Fitting a nanobody to the surface of AlkB

A binder at this site has to cover hydrophobic side chains on strands and a helix while also accommodating the aspartates and exposed backbone of nearby loops. Burying nonpolar surface is generally favorable, but a polar group that loses its water needs a new partner. The target is the alpha-ketoglutarate-dependent dioxygenase AlkB from Gammaproteobacteria, and the binder is a nanobody of 124 residues.

Target sequence: MQISDLYLLNLPQASVYYLPNWLNASRASDLEQRLRDELDWHQGDVKVFGRWHKTPRLQAWHGDPDVQYRYSGKTLNAMPWTPALDNLRFELQKMDIATNAVLANLYRDGNDKMGWHSDNEPELGEQPVIASVSLGAERDFLLRHRKLQHKCSLTLKHGSLLVMSGDTQHYWQHSLPVRKKVSESRINLTFRRLRD

Starting nanobody: QVQLQESGGGLVQAGDSLRLSCAASGRTNRLFVSGWFRQAPGKEREFVAGISLITGVAHYADFVKGRFTISRDNVKNTVYLQMNSLKPEDTAVYYCAAALNFGDYYDPSSYDYWGQGTQVTVSS

Backbone model:
Amino acid sequence: MQISDLYLLNLPQASVYYLPNWLNASRASDLEQRLRDELDWHQGDVKVFGRWHKTPRLQAWHGDPDVQYRYSGKTLNAMPWTPALDNLRFELQKMDIATNAVLANLYRDGNDKMGWHSDNEPELGEQPVIASVSLGAERDFLLRHRKLQHKCSLTLKHGSLLVMSGDTQHYWQHSLPVRKKVSESRINLTFRRLRD
Amino acid sequence: QVQLQESGGGLVQAGDSLRLSCAASGRTNRLFVSGWFRQAPGKEREFVAGISLITGVAHYADFVKGRFTISRDNVKNTVYLQMNSLKPEDTAVYYCAAALNFGDYYDPSSYDYWGQGTQVTVSS
């Protein structure tokens, strides 16, 4: 396993950095336990072909008090920063990554997933910087180019940081596919800067 | 190991423009920051501009005041310094630098790798 060599992925029309050991294992495990216990995890609904379905994961939203995020035509309620989330935000700021919101996703086991998408909502701007912290079970993260025949697979490890920037969300999609053999949960924290 | 090679320096007249390039080779996939410093004879090396290779966020010394622009091309592993409206006081050896970790952009000790430098001379 050559995790130490994957800081900048060589992908056309993208800027994707992966830091497999951003948090040491002890800190990552303490953080995972704390967030699992303290965040108000909820499962949302989406309407598909006239029927309501539960999202295949749990979520929590946190951020600055005056930040508004529109999702599927509604404004999401952001909870205040917790000390744990705020600490991570300051660590990211030391890396010159300024954020005002975080989407937390809990994948309860390998049956929870996220389909192909880009983080390209207007509130994120033209070249969003997305900082994704992974805790718990390792999961495969897939990237595909919208037009070119380029694909990438990356295993997101416990305590890792993935940073997507530049034109990545314009040209690439990403997903977290089902992995039925994974029995442990994963928390993903996606820090972002919402405009307006 | 990372090697940095500057190019694009030369002799120009006041008011002219130059574009400096810094090509990185070797194990560049762990670089987080790149920057430009300059050193005039008898003076200490001073910060000119820096850029996060992760986000593209740029920082400038006060004396730059919109005359210089730092940019990056991560695919080519190259960082550029576009220098416009050059003045005789911009005459210096310009050094490219890169760092494995974030630190103070303005502090030379925060940078792990350095180029050999390229001379920029601005005549009046």

All structures and outcomes here are computed from models of the interface, not measured. Residues are numbered sequentially along each chain, with no antibody numbering scheme.

At the start, the binder's CDR1 places R30 against target S4 and F32 against target L19. In CDR2, I54 lies on target Y17 and V163, T55 meets target I97 and V129, and H59 hydrogen bonds to target D96. CDR3 brings F102 and Y105 to the same aspartate, and framework residue N74 rests on target L8. Each trial is compared with the parent sequence, meaning the best design so far.

Trial 1, I54R+Y105K, is predicted to weaken binding greatly. In the parent sequence, I54 sits against target Y17 and V163 with its backbone hydrogen bonded to target S165, while Y105 hydrogen bonds to target D96. The variant cannot be placed reliably, so its contacts are unknown. A charged arginine plausibly suits those nonpolar surroundings poorly, but the lysine may share the blame.

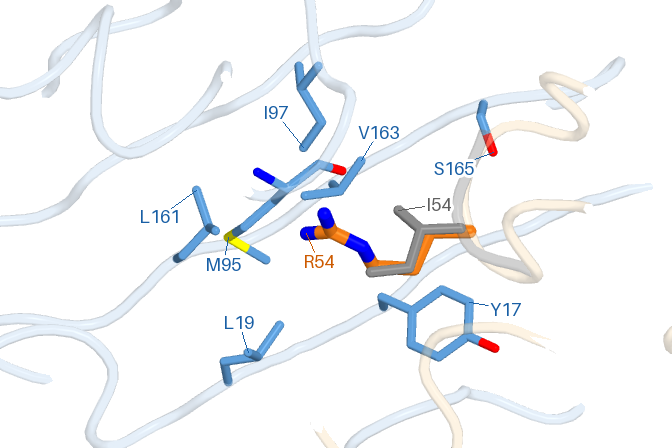
I54R overlaid on the parent's pose near target Y17, V163 and S165, with the old side chain gray, the new one orange and target residues blue. Only one of the repeated predictions is pictured each time, with dashes for its possible hydrogen bonds; the text goes by what most predictions agree on, which may be fewer bonds.

In trial 2, L53F lowers predicted affinity. This CDR2 leucine only grazes target Y17, and the phenylalanine variant has no dependable modelled position. Aromatic rings can stack favorably when the geometry allows, but there may be too little room for a larger side chain here.

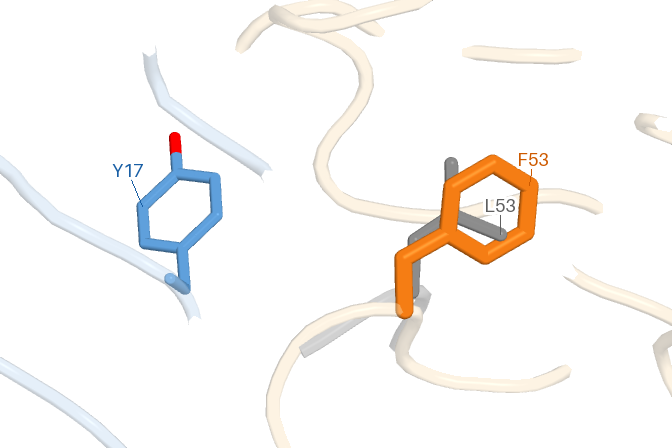
L53F beside target Y17.

Trial 3 makes S52I, and predicted affinity falls sharply. The serine, also in CDR2, makes only marginal contact with target D96, and the variant's placement is uncertain. A bulky hydrocarbon might crowd the aspartate or distort the binder's loop. A residue with little direct contact is not necessarily free to change.

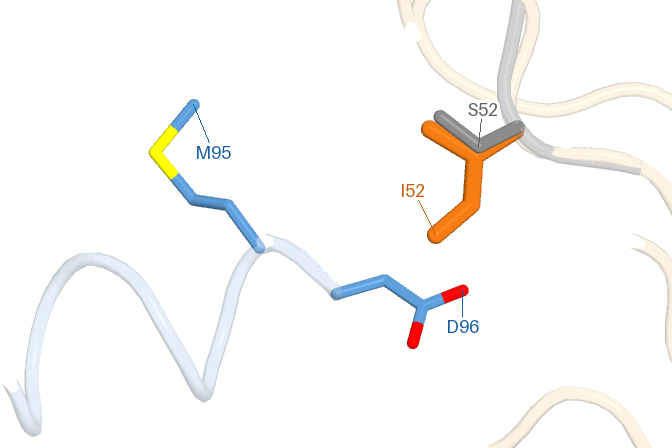
S52I overlaid on the parent's pose, with target M95 and D96.

The mutation in trial 4, I54A, is predicted to weaken binding. Alanine lacks most of the hydrocarbon that isoleucine lays against target Y17 and V163. No trustworthy pose shows what takes its place, but since this mutation comes alone, it suggests that the isoleucine side chain fills useful space.

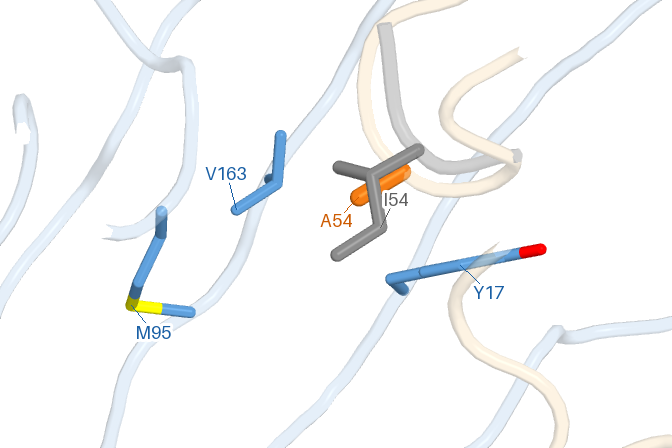
I54A among target Y17, M95 and V163.

With F32Y in trial 5, predicted affinity rises. The phenylalanine in CDR1 rests on target L19, and the tyrosine keeps that contact while also reaching target L6. The likely benefit is fuller coverage of these leucines by a ring that now carries a hydroxyl compatible with the nearby loop backbone. F32Y is carried forward into the parent sequence.

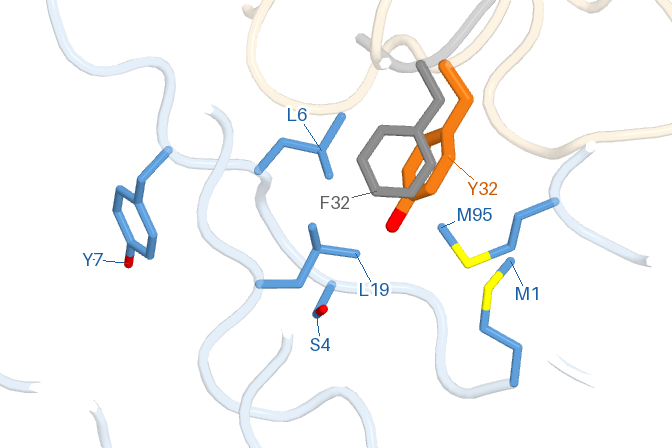
F32Y with target S4, L6, L19 and M95.

Trial 6 combines N101D+F102L in CDR3, and predicted affinity drops steeply. Beforehand, N101 brushes target M1 and I3, and F102 lies against target M95 and D96. The variant's contacts cannot be assigned with confidence. Leucine may cover less surface than the ring, or the added negative charge may be unwelcome at a site bearing aspartates; the trial does not separate these possibilities.

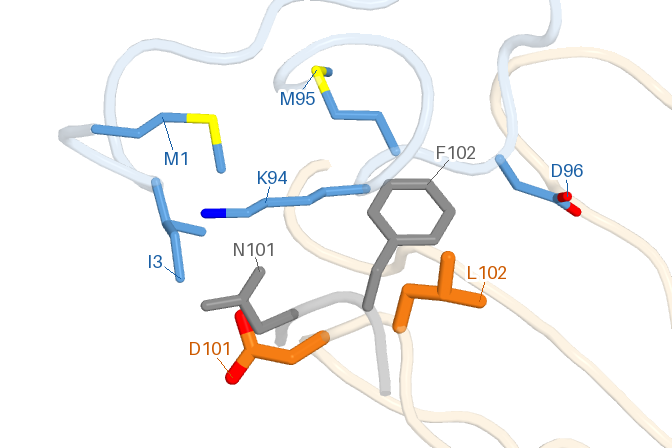
N101D+F102L with target M1, I3, K94, M95 and D96.

R30A, in trial 7, is predicted to weaken binding. In the current parent sequence, R30 only skims target I3 and D5. Alanine makes no lasting contact, although binder Y105 gains packing against target D96. Such light contacts explain little, but the arginine's longer-range attraction to target D5 may matter.

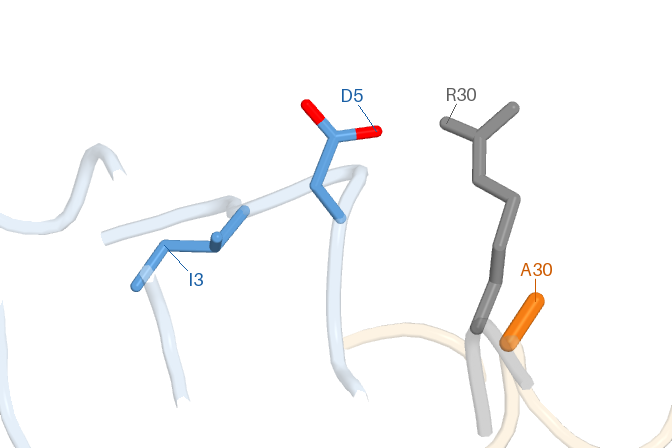
R30A near target I3 and D5.

Trial 8 pairs L53V+V57T in CDR2 and is predicted to strengthen binding. Where L53 makes a backbone hydrogen bond to target Y17, V53 nestles against that tyrosine. Position 57 stays at the fringe of target D96. Elsewhere, binder Y32 gains a hydrogen bond to the backbone of target S4, and binder Y105 settles against target D96, while binder R72 loses its hydrogen bond to target S15. This pattern suggests a small reseating of the nanobody, for which neither mutation can take sole credit. Both join F32Y in the parent sequence.

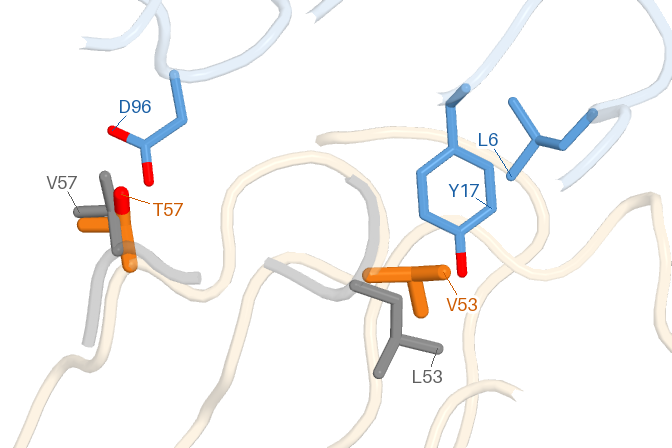
L53V+V57T with target L6, Y17 and D96.

In trial 9, L31Y brings a large fall in predicted affinity. Leucine and tyrosine alike make only glancing contact with target L6, but binder I54 loses its backbone hydrogen bond to target S165. The larger CDR1 side chain may therefore shift how CDR2 sits, a reason to inspect the whole interface after any mutation.

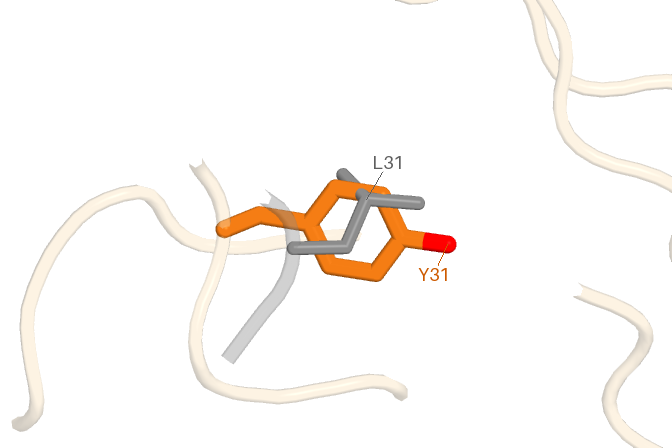
L31Y, with no target residue close enough to be drawn.

Trial 10, N29F+L31T, is predicted to weaken binding severely. N29 lies against target D5 and forms a backbone-to-backbone hydrogen bond with target L6, whereas F29 holds no stable contact. Position 31 still only grazes target L6. Binder R30 loses its packing and salt bridge with target D5, and binder N74 its packing against target Y17, though V53 gains a backbone hydrogen bond to that tyrosine. CDR1 appears to loosen from the target's N-terminal loop, through either mutation or both.

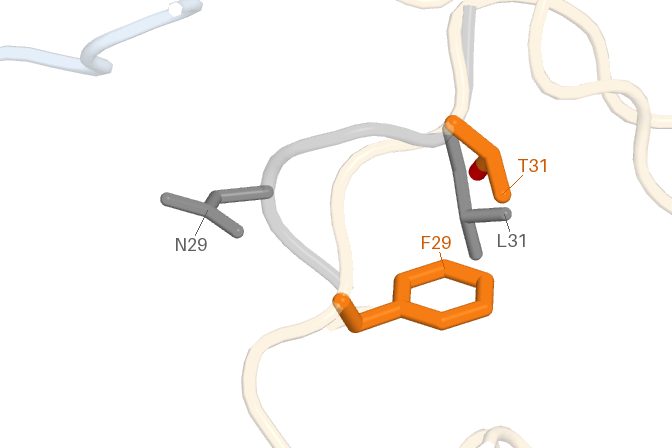
N29F+L31T, with the parent binder overlaid on the new pose and no target residue near enough to be drawn.

For I54V+Y105T in trial 11, predicted affinity falls a long way. V54 retains target Y17, V163 and the backbone bond to target S165, but misses target L6, which I54 now reaches. T105 gives up the tyrosine's hydrogen bond and packing with target D96. Binder Y32 gains packing and a hydrogen bond at target M95, yet N29 loses its backbone bond to target L6 and R30 lets go of target D5. The shorter side chains seem to cost contacts both locally and in CDR1.

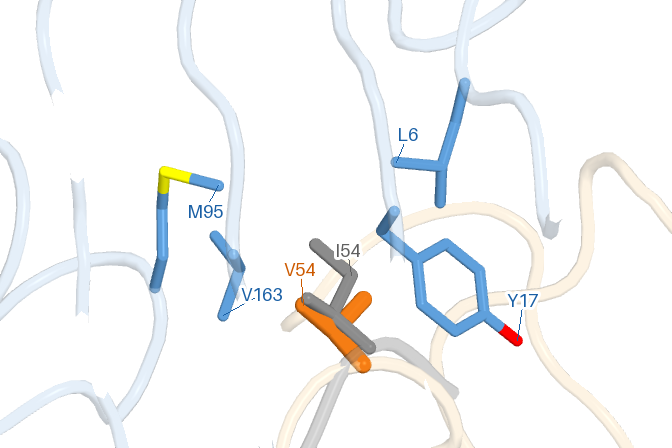
I54V among target L6, Y17, M95 and V163.

Trial 12 introduces N29V+Y105N, and predicted binding is much weaker. The mutations replace both the asparagine that engages target D5 and L6 and the tyrosine that engages target D96. With no reliable pose, the cause is conjecture: branched valine may disfavor the local backbone shape, and asparagine may be too short to stand in for tyrosine.

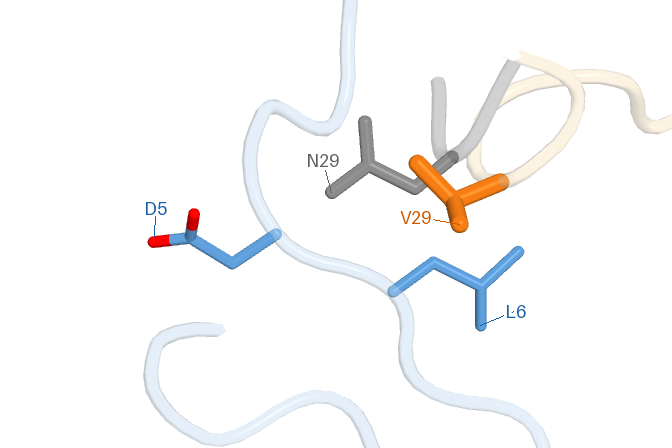
N29V beside target D5 and L6.

In trial 13, Y32A+N101Y lowers predicted affinity. Y32 contacts target I3, L6 and L19 and hydrogen bonds to the backbone of target S4, while A32 scarcely reaches target I3. Position 101 trades its contact with target I3 for target M1 and Q2. Contact at the tip of the chain probably fails to repay the loss of a well-surrounded ring, although neither mutation is tested alone.

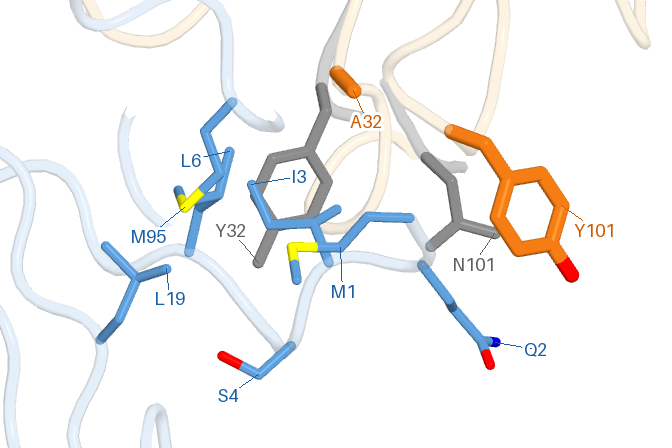
Y32A+N101Y with target M1, Q2, I3, S4, L6 and L19.

I54L+Y105L, the pair in trial 14, is predicted to weaken binding. L54 keeps target L6, Y17 and the backbone bond to target S165 but loses target V163, and L105 has no persistent contact in place of the tyrosine's hold on target D96. New contacts from binder R30 and L100 to target I3, and from binder Y32 to target M95, do not compensate. Leucine matches isoleucine in size, so branching may matter at position 54, though the lost tyrosine could also account for the result.

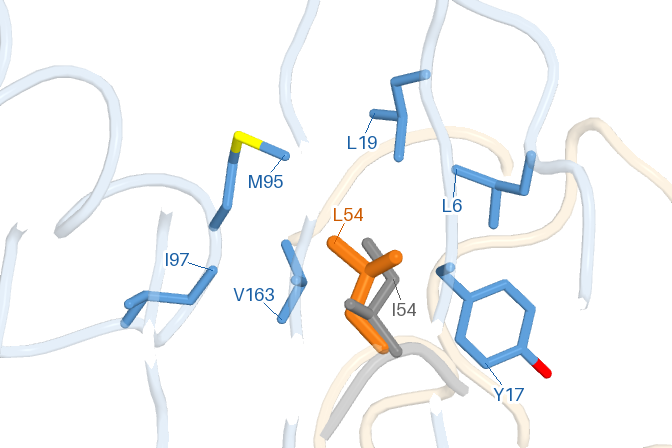
I54L surrounded by target L6, Y17, L19, M95, I97 and V163.

Trial 15 makes T55S+Y105W, and predicted affinity falls heavily. In the parent sequence, T55 rests on target I97 and V129, and Y105 engages target D96. The variant's position is too uncertain to read. Serine lacks a methyl group that may suit those nonpolar neighbors, while tryptophan is bulkier than tyrosine and has its hydrogen bond donor elsewhere. Either could contribute.

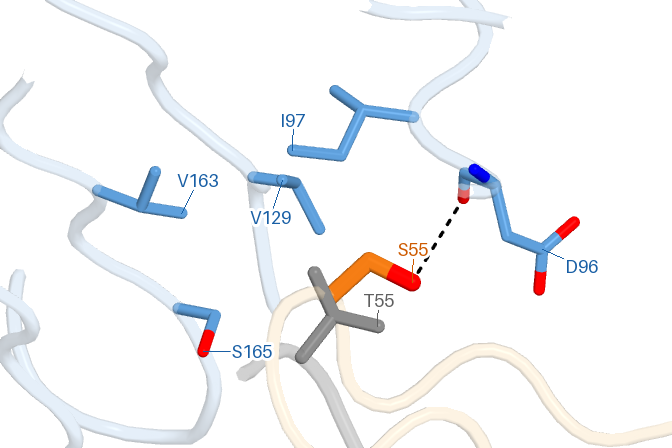
T55S near target D96, I97, V129, V163 and S165.

The best design overall comes from trial 8 and carries F32Y+L53V+V57T. Its predicted affinity is far above that of the starting nanobody, and its interface is modelled with confidence.

Final nanobody: QVQLQESGGGLVQAGDSLRLSCAASGRTNRLYVSGWFRQAPGKEREFVAGISVITGTAHYADFVKGRFTISRDNVKNTVYLQMNSLKPEDTAVYYCAAALNFGDYYDPSSYDYWGQGTQVTVSS

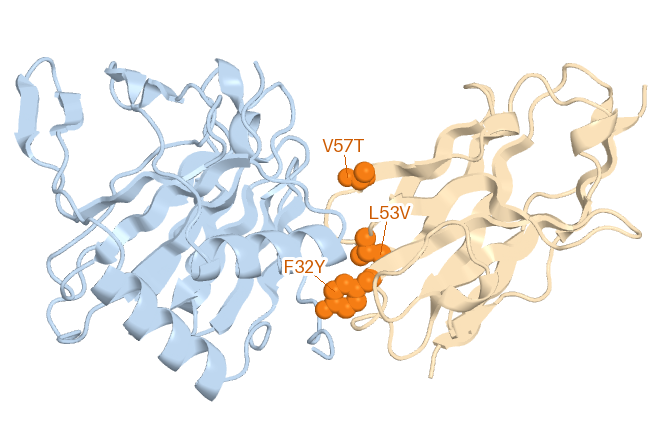
The whole final complex, with the target pale blue, the binder pale orange and the side chains that differ from the start as orange spheres.

Over the target's hydrophobic patch, the predictions favor closely fitted side chains. Binder position 32 does best with tyrosine, whose ring covers target I3, L6 and L19 and which also hydrogen bonds to the backbone of target S4. Position 54 favors isoleucine, spanning target L6, Y17 and V163 with its backbone bonded to target S165. Beside it, the best design has a compact valine at 53, introduced together with threonine at 57, and keeps T55 against target I97 and V129. Framework N74 adds contact with target L8 and Y17.

Around the target's aspartates, the predictions favor retaining polar partners. Binder R27 and R30 form salt bridges with target D5, while N29 pairs with the backbone of target L6. Binder H59 and Y105 hydrogen bond to target D96, with the ring of F102 alongside. Every variant that replaces Y105 has lower predicted affinity, although each also carries another mutation.

The predictions argue against added bulk at binder positions 31, 52 and 53, even though the starting residues there look peripheral, and against trimming R30 or I54 to alanine. They favor changes that improve the nonpolar fit while preserving the backbone hydrogen bonds to target L6 and S165 and the partners of both aspartates.